Changing a nanobody against a PadR family regulator

The target is a DNA-binding PadR family transcriptional regulator from Actinomycetes.

Target sequence, possibly a single domain: MRNGELREPVFWILTSLAGGRQHGYAIIQAAAELSDGRATIAVTTLYASLERLEQDGLVRGDGDEVVGGRLRRYFAITPDGEQRLADEAARLDTKLRVLRARLGHRPAGAAGGAA

Starting nanobody, numbered sequentially rather than by an antibody scheme: EVQLVESGGGLVQPGRSLTLSCAASGFTIRFLAMGWYRQAPGKQRELVAAIVLRSTWYADSVKGRFTISRDNAKNSIYLQMNSLRPEDTALYYCAAILFDPSKDYWGQGTQVTVSS

Predicted starting complex, target first:
Amino acid sequence: MRNGELREPVFWILTSLAGGRQHGYAIIQAAAELSDGRATIAVTTLYASLERLEQDGLVRGDGDEVVGGRLRRYFAITPDGEQRLADEAARLDTKLRVLRARLGHRPAGAAGGAA
Amino acid sequence: EVQLVESGGGLVQPGRSLTLSCAASGFTIRFLAMGWYRQAPGKQRELVAAIVLRSTWYADSVKGRFTISRDNAKNSIYLQMNSLRPEDTALYYCAAILFDPSKDYWGQGTQVTVSS
């Protein structure tokens, strides 16, 4: 809970769950796909993050099933989790807009466009 | 070195109770999915009970009779088995279940035999 900033694993976990409830393996796979391979979340990091997110009311448990002899526990994003992700999206949008303005508005001939 | 060591198996009469223990060393189990599996002769290994964070799951055949628990301070899980039946006879394994099955950690197993 550092000044509204989402750490990268938490950002991709919440983003994965915004598309619908998922079990832990699906969350890790979705994070990797959505981030073009940048977010590789270890199992222990996933479950530590999910524990904190449940404590903060941003994620909840959403059922179990057994597939191939292995437990699949599902998690879902809550309305508070959706709001938290929307807040982060607004923050990132501001950063992107400023960056693009600076890169796209650099004057040709810097002497004429100073300031 | 990573190890899971089961203990507490044995021969018991039907209707009795038994507690299995599984101690982990070389890694911390708190943030892992942990489970008890069993395999009877000639049958496939089956998940009996599992624990993930604070939530537990049980196979229908043992629900109400078996209880899984985790003690993070002792880095161990337990299986309390009550009202044991002959069909509970099996080799019981403790497992740390990772998403890639080839990377699961398994114990050696402890034998439970329920017989008159």
């Amino acid at each position: 809970m550092r000044n509204g900033e989402l750490r990268e694993p938490v950002f991709w976990i919440l983003t994965s769950l915004a598309g619908g409830r998922q079990h832990g393996y699906a969350i890790i796979q979705a994070a990797a796909e959505l981030s073009d391979g940048r977010a590789t979340i270890a199992v222990t990091t996933l479950y530590a993050s999910l524990e904190r997110l449940e404590q903060d009311g941003l994620v909840r448990g959403d059922g179990d099933e057994v597939v191939g002899g292995r437990l699949r526990r599902y998690f879902a994003i809550t309305p508070d989790g959706e709001q938290r992700l929307a807040d982060e999206a607004a923050r990132l949008d501001t950063k992107l807009r400023v960056l693009r303005a600076r890169l796209g508005h650099r004057p040709a001939g810097a002497a004429g466009g100073a300031a | 070195e990573v190890q899971l060591v089961e203990s507490g198996g044995g021969l018991v009469q039907p209707g009795r109770s038994l507690t299995l223990s599984c101690a982990a060393s070389g890694f911390t189990i708190r943030f892992l999915a942990m489970g008890w599996y069993r395999q009877a002769p000639g049958k496939q290994r089956e998940l009996v009970a599992a624990i993930v964070l604070r939530s537990t799951w049980y196979a229908d055949s043992v629900k109400g009779r078996f209880t899984i628990s985790r003690d993070n301070a002792k880095n161990s899980i337990y299986l309390q088995m009550n009202s044991l039946r002959p069909e509970d006879t099996a080799l019981y394994y403790c497992a740390a279940i990772l998403f890639d099955p080839s990377k699961d950690y398994w114990g050696q197993g402890t034998q439970v035999t329920v017989s008159s």

Every structure and binding outcome here is computed, and none comes from a measurement.

Q: Trial 1. Up, down, or flat: predicted binding after F31Y in CDR1 and V52L in CDR2?

A: Up, and this design becomes the current lead. Binder Tyr31 keeps phenylalanine's contacts with target Thr44, Tyr47 and Ala48 and adds a hydrogen bond to Glu51, a natural partner for a hydroxyl. Binder Leu52 still meets target Tyr47 and now reaches Arg73, with a backbone hydrogen bond as well. Either change could be responsible.

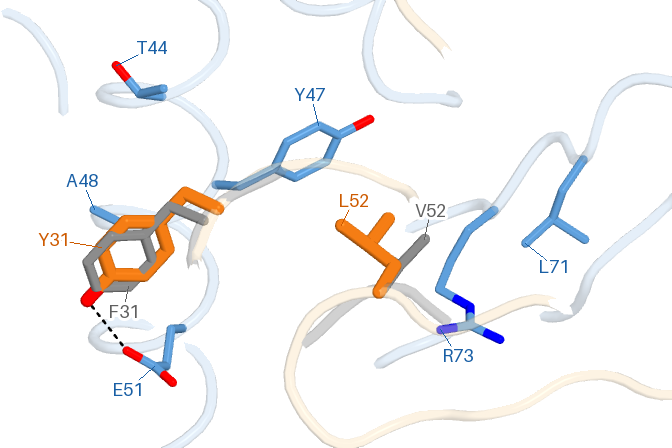
F31Y and V52L, with old side chains gray, new ones orange, and target residues including Tyr47, Glu51 and Arg73 blue. Each close-up shows one of several predicted models, with close polar atoms joined by dashes; the description keeps to bonds found in a majority of the models.

Q: Trial 2. Gain, loss or no change in predicted binding from A33I in CDR1?

A: Gain, so A33I joins F31Y and V52L in the current lead. Alanine has no steady contact, whereas isoleucine rests against target Tyr47 and Leu71. It probably fills a hydrophobic gap, outweighing binder Leu53's lost contact with target Tyr47.

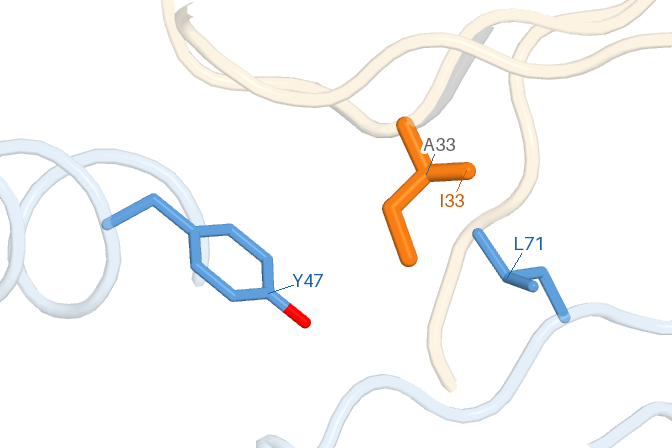
A33I with target Tyr47 and Leu71.

Q: Trial 3. Would T56E in CDR2 be a gain or a loss for modelled binding?

A: Neither one, and the change is not kept. Threonine only grazes target Asp64, and glutamate only grazes target Arg73. The position seems too peripheral for the opposite charges to help.

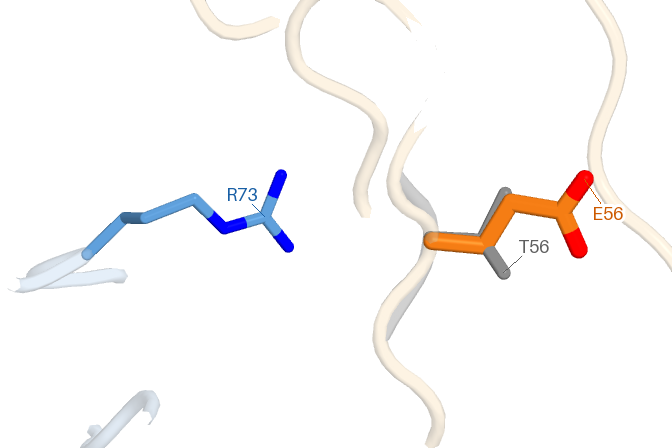
T56E with target Arg73.

Q: Trial 4. Up, down, or flat: predicted binding after L32Q in CDR1?

A: Down, so the current lead stands. Leucine lies against target Val43, while glutamine finds no steady partner, and binder Ile33 loses target Tyr47. A polar amide is probably a poor match for the nonpolar valine.

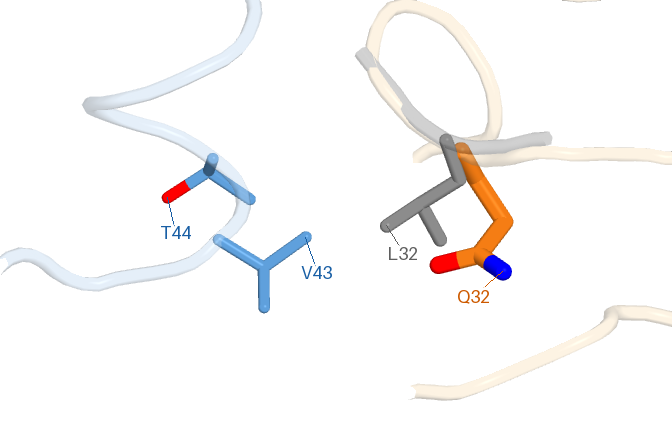
L32Q with target Val43 and Thr44.

Q: Trial 5. Gain, loss or no change in computed binding from L52F in CDR2?

A: Loss, a large one, and leucine stays. Phenylalanine keeps target Tyr47 and Arg73 and adds Phe75, but binder Tyr31, Leu32 and Ile33 lose target Thr44, Val43 and Tyr47, respectively. The bulky ring appears to win its new contact by unseating CDR1.

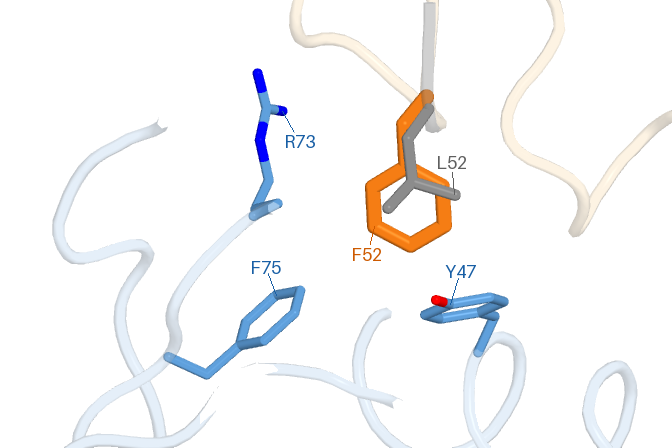
L52F with target Tyr47, Arg73 and Phe75.

Q: Trial 6. Would L52V, restoring the original CDR2 residue, be a gain or a loss for predicted binding?

A: A loss, so the current lead holds. Valine touches target Tyr47 and Arg73 as leucine does. Binder Leu53 even gains target Tyr47 and Leu50, and binder Thr56 gains a backbone hydrogen bond to target Arg73. These contacts do not explain the decline, though the longer leucine may fit more snugly.

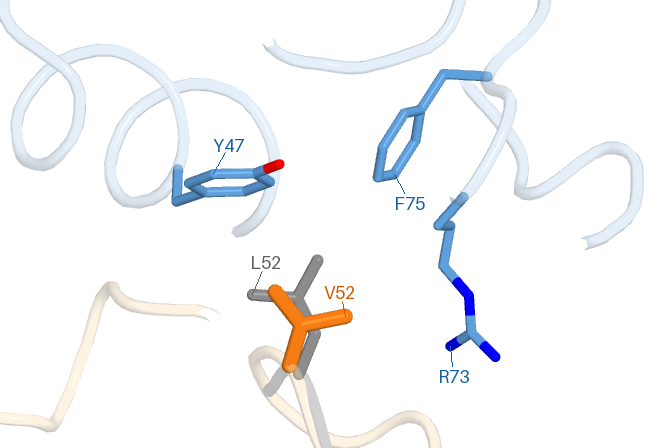
L52V with target Tyr47, Arg73 and Phe75.

Q: Trial 7. Up, down, or flat: modelled binding after I97A and F99P in CDR3?

A: Flat, and neither is carried forward. Binder position 97 trades contact with target Arg70 for a backbone hydrogen bond to Tyr25. Proline keeps phenylalanine's contacts with target Tyr25 and Val43 but gives up Gly24, Ile28 and Leu46. The new bond may offset the lost packing.

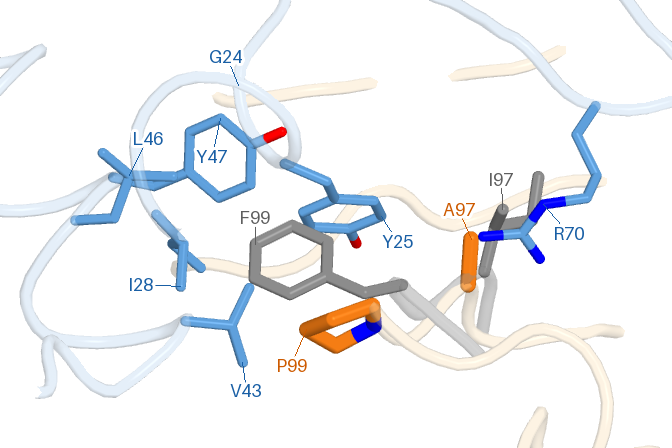
I97A and F99P with target residues including Tyr25, Val43 and Arg70.

Q: Trial 8. Gain, loss or no change in predicted binding from I97Y and P101E in CDR3?

A: Loss, and both are dropped. Both positions still touch target Arg70, and the tyrosine also meets target Leu71 and hydrogen bonds to its backbone. Binder Thr56 gains a backbone hydrogen bond to target Arg73, but binder Leu98 loses its own to target Arg70. That lost bond may matter, although neither change can be singled out.

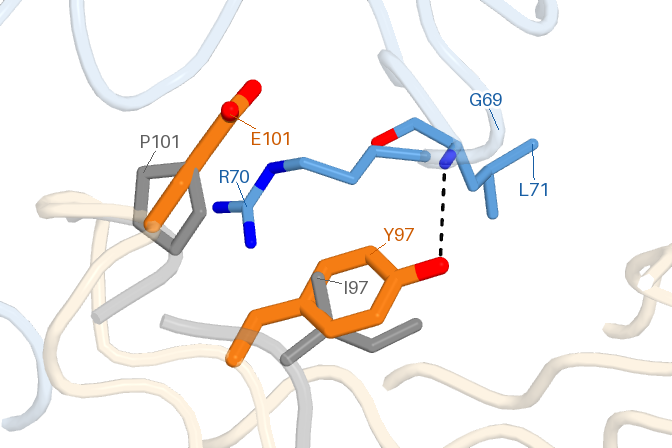
I97Y and P101E with target Gly69, Arg70 and Leu71.

Q: Trial 9. Would L32R in CDR1 with L53D in CDR2 be a gain or a loss for computed binding?

A: A large loss, leaving the current lead in place. Arginine gives up target Val43 and just brushes Thr44. Aspartate sits against target Glu51 as leucine does, but its negative charge probably brings repulsion. Binder Tyr31 loses its hydrogen bond to that glutamate, while binder Ile33 and Ile97 lose target Leu71 and Arg70, respectively.

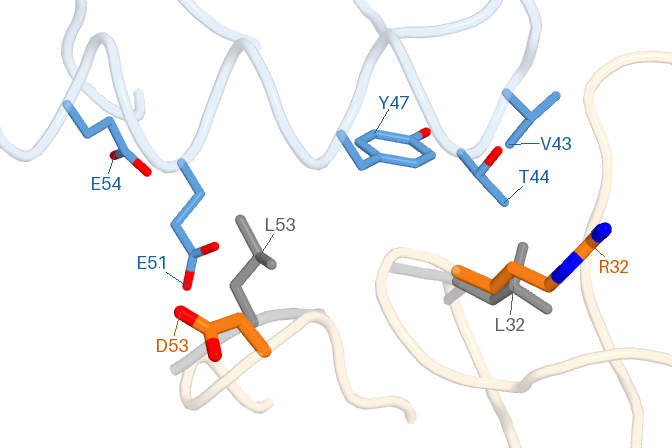
L32R and L53D with target residues including Val43, Thr44 and Glu51.

Q: Trial 10. Up, down, or flat: predicted binding after I33L in CDR1 and F99P in CDR3?

A: Down, so neither is kept. Binder Leu33 holds target Leu71 but loses Tyr47, and binder Pro99 holds target Tyr25, Ile28 and Val43 but loses Gly24 and Leu46. Since F99P is tolerated alongside I97A, the cost may come from leucine's different branching, from proline lacking that companion change, or both.

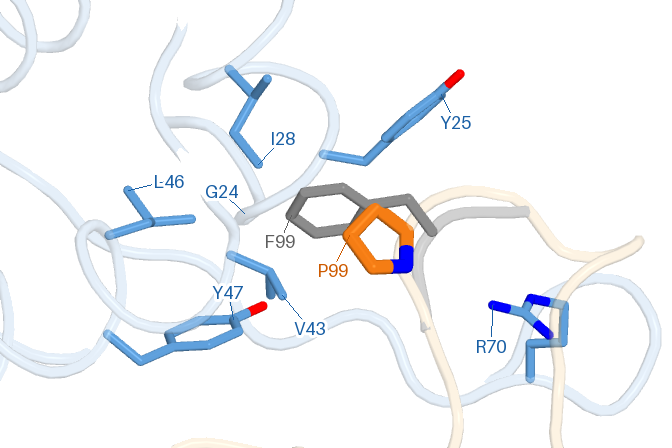
F99P with target residues including Tyr25, Ile28 and Val43.

Q: Trial 11. Gain, loss or no change in modelled binding from L52W in CDR2 and F99V in CDR3?

A: Loss, by a wide margin, and the current lead stays. The variant cannot be placed reliably on the target, so there are no new contacts to compare. Tryptophan may crowd leucine's site by target Tyr47 and Arg73, while valine may underfill phenylalanine's hydrophobic patch.

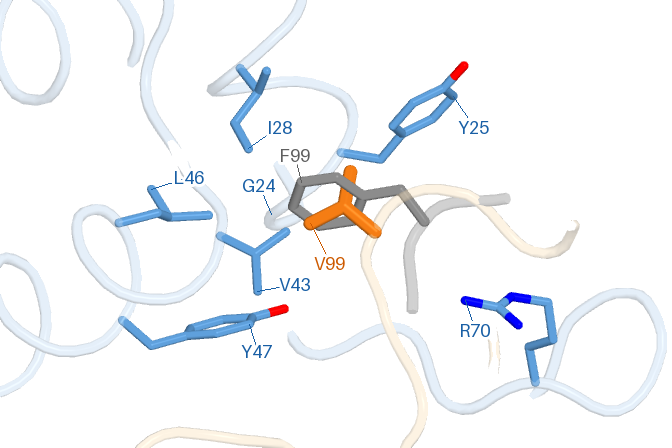
F99V with target residues including Tyr25, Ile28 and Leu46.

Q: Trial 12. Would Y31N in CDR1 be a gain or a loss for predicted binding?

A: A loss, so tyrosine remains. Asparagine still touches target Thr44 and Ala48 but loses both Tyr47 and the hydrogen bond to Glu51. Although it can donate hydrogen bonds, it is probably too short to span this stretch of helix.

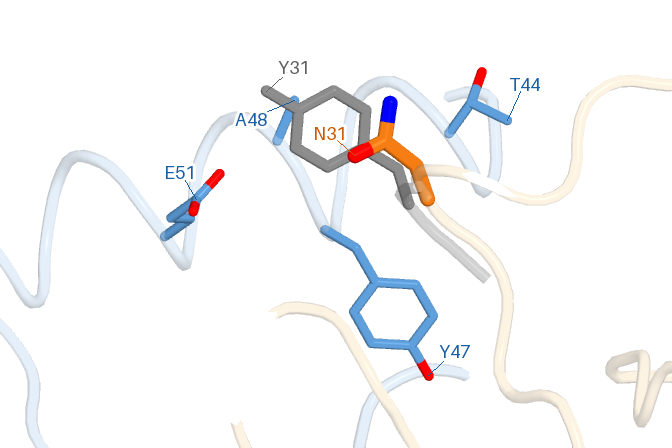
Y31N with target Thr44, Tyr47, Ala48 and Glu51.

Q: Trial 13. Up, down, or flat: computed binding after I33Y in CDR1 and F99L in CDR3?

A: Far down, and both are discarded. Binder Tyr33 keeps target Leu71 but swaps Tyr47 for Arg73. Binder Leu99 keeps target Tyr25, Ile28 and Val43 but misses Gly24 and Leu46. Binder Leu52 and Ile97 also lose target Arg73 and Arg70, respectively, suggesting that the pair disturbs neighbouring packing.

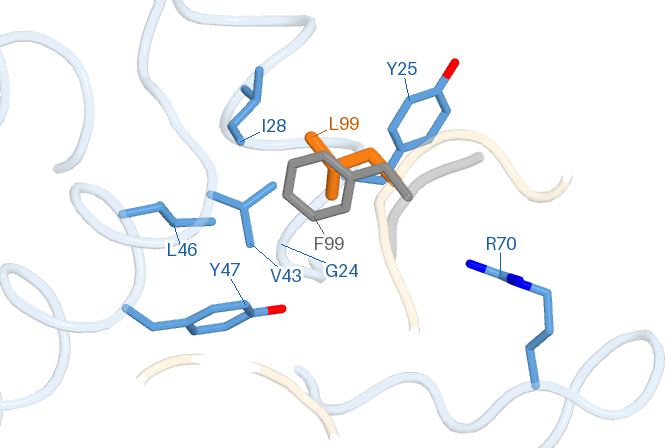
F99L with target residues including Gly24, Tyr25 and Leu46.

Q: Trial 14. Gain, loss or no change in predicted binding from Y31N in CDR1 and D100Y in CDR3?

A: Loss, a steep one, so the current lead continues. Binder Asn31 retains only target Thr44, and binder Leu52 loses target Arg73. Binder position 100 goes from skimming target Arg70 to leaning on Tyr25. The fall is larger than with Y31N alone, so D100Y seems to add harm here despite its new contact.

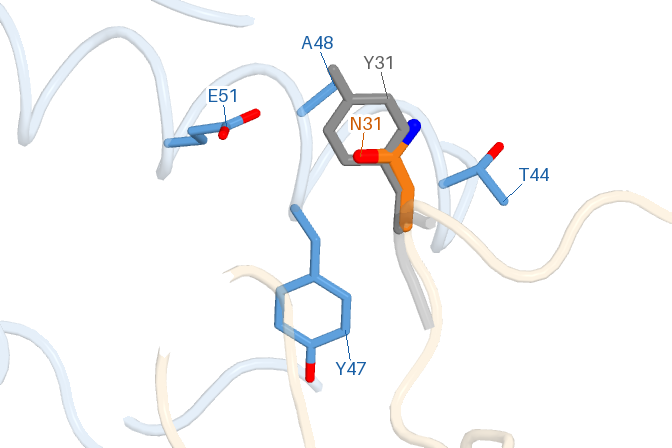
Y31N with target Thr44, Tyr47, Ala48 and Glu51.

Q: Trial 15. Would L32Y in CDR1 with L98K in CDR3 be a gain or a loss for modelled binding?

A: A loss, and neither is adopted. Lysine preserves the backbone hydrogen bond to target Arg70. Tyrosine leaves target Val43 for a faint touch on Thr44, and binder Ile33 loses target Tyr47. This resembles L32Q, although a positive lysine near the target's arginine could also contribute.

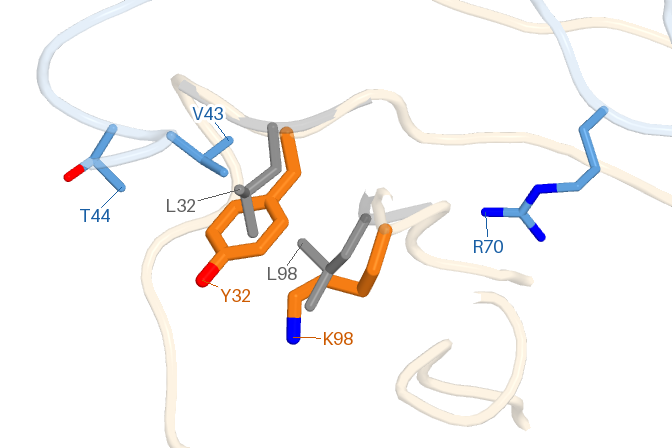
L32Y and L98K with target Val43, Thr44 and Arg70.

Q: Trial 16. Up, down, or flat: predicted binding after L32Y in CDR1 and L52E in CDR2?

A: Sharply down, and the current lead is unchanged. Binder Tyr32 loses target Val43 without finding another steady partner. Binder Glu52 keeps target Tyr47 and Arg73 and hydrogen bonds to that tyrosine, which gains binder Leu53 but loses binder Ile33. Partly burying a charge may cost more than the bond returns, though L52E is not tried alone.

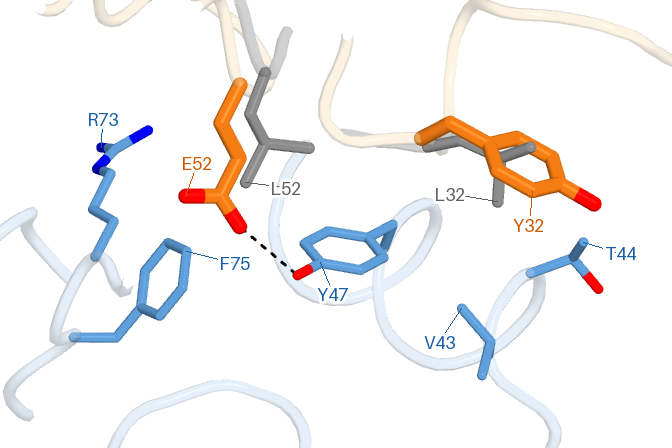
L32Y and L52E with target residues including Val43, Tyr47 and Arg73.

The best design overall comes from trial 2. It carries F31Y, A33I and V52L, has a confidently modelled interface, and is predicted to bind far better than the starting nanobody.

Final sequence: EVQLVESGGGLVQPGRSLTLSCAASGFTIRYLIMGWYRQAPGKQRELVAAILLRSTWYADSVKGRFTISRDNAKNSIYLQMNSLRPEDTALYYCAAILFDPSKDYWGQGTQVTVSS

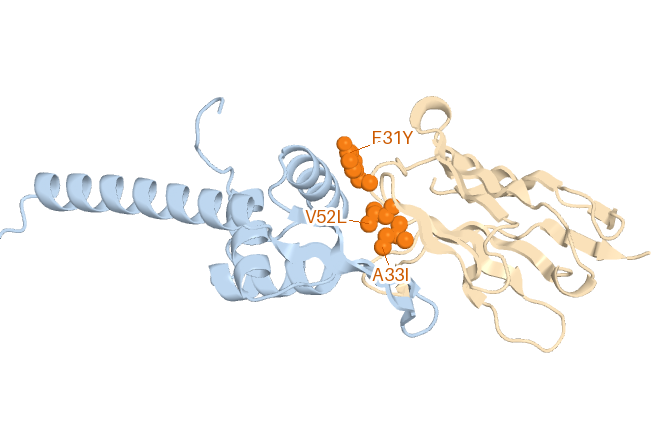
The final complex, with the target pale blue, the binder pale orange, and side chains that differ from the start as orange spheres.

Against this target, the predictions favor closely fitted hydrophobic side chains supported by polar bonds. In binder CDR1 they favor tyrosine at 31, long enough to lie along the target helix and bond to its Glu51, leucine at 32 against target Val43, and isoleucine at 33 bridging target Tyr47 and Leu71. At binder position 52 they prefer leucine to both the smaller valine and the larger phenylalanine.

In CDR3, binder Phe99 covers the target patch around Tyr25, Ile28, Val43 and Leu46, and a smaller residue breaks even only as proline paired with I97A. Binder Ile97, Pro101, the Leu98 backbone and a salt bridge from Asp104 hold target Arg70. Binder Tyr37, Leu47, Ala50, Ser55 and Trp57 line the target's Asp64 to Arg73 segment, though no trial varies them.

The predictions argue against extra bulk at binder position 52, a short side chain at 31, polar replacements at 32, and probably a negative charge beside target Glu51. They tend to favor a new contact only when the surrounding fit is largely preserved.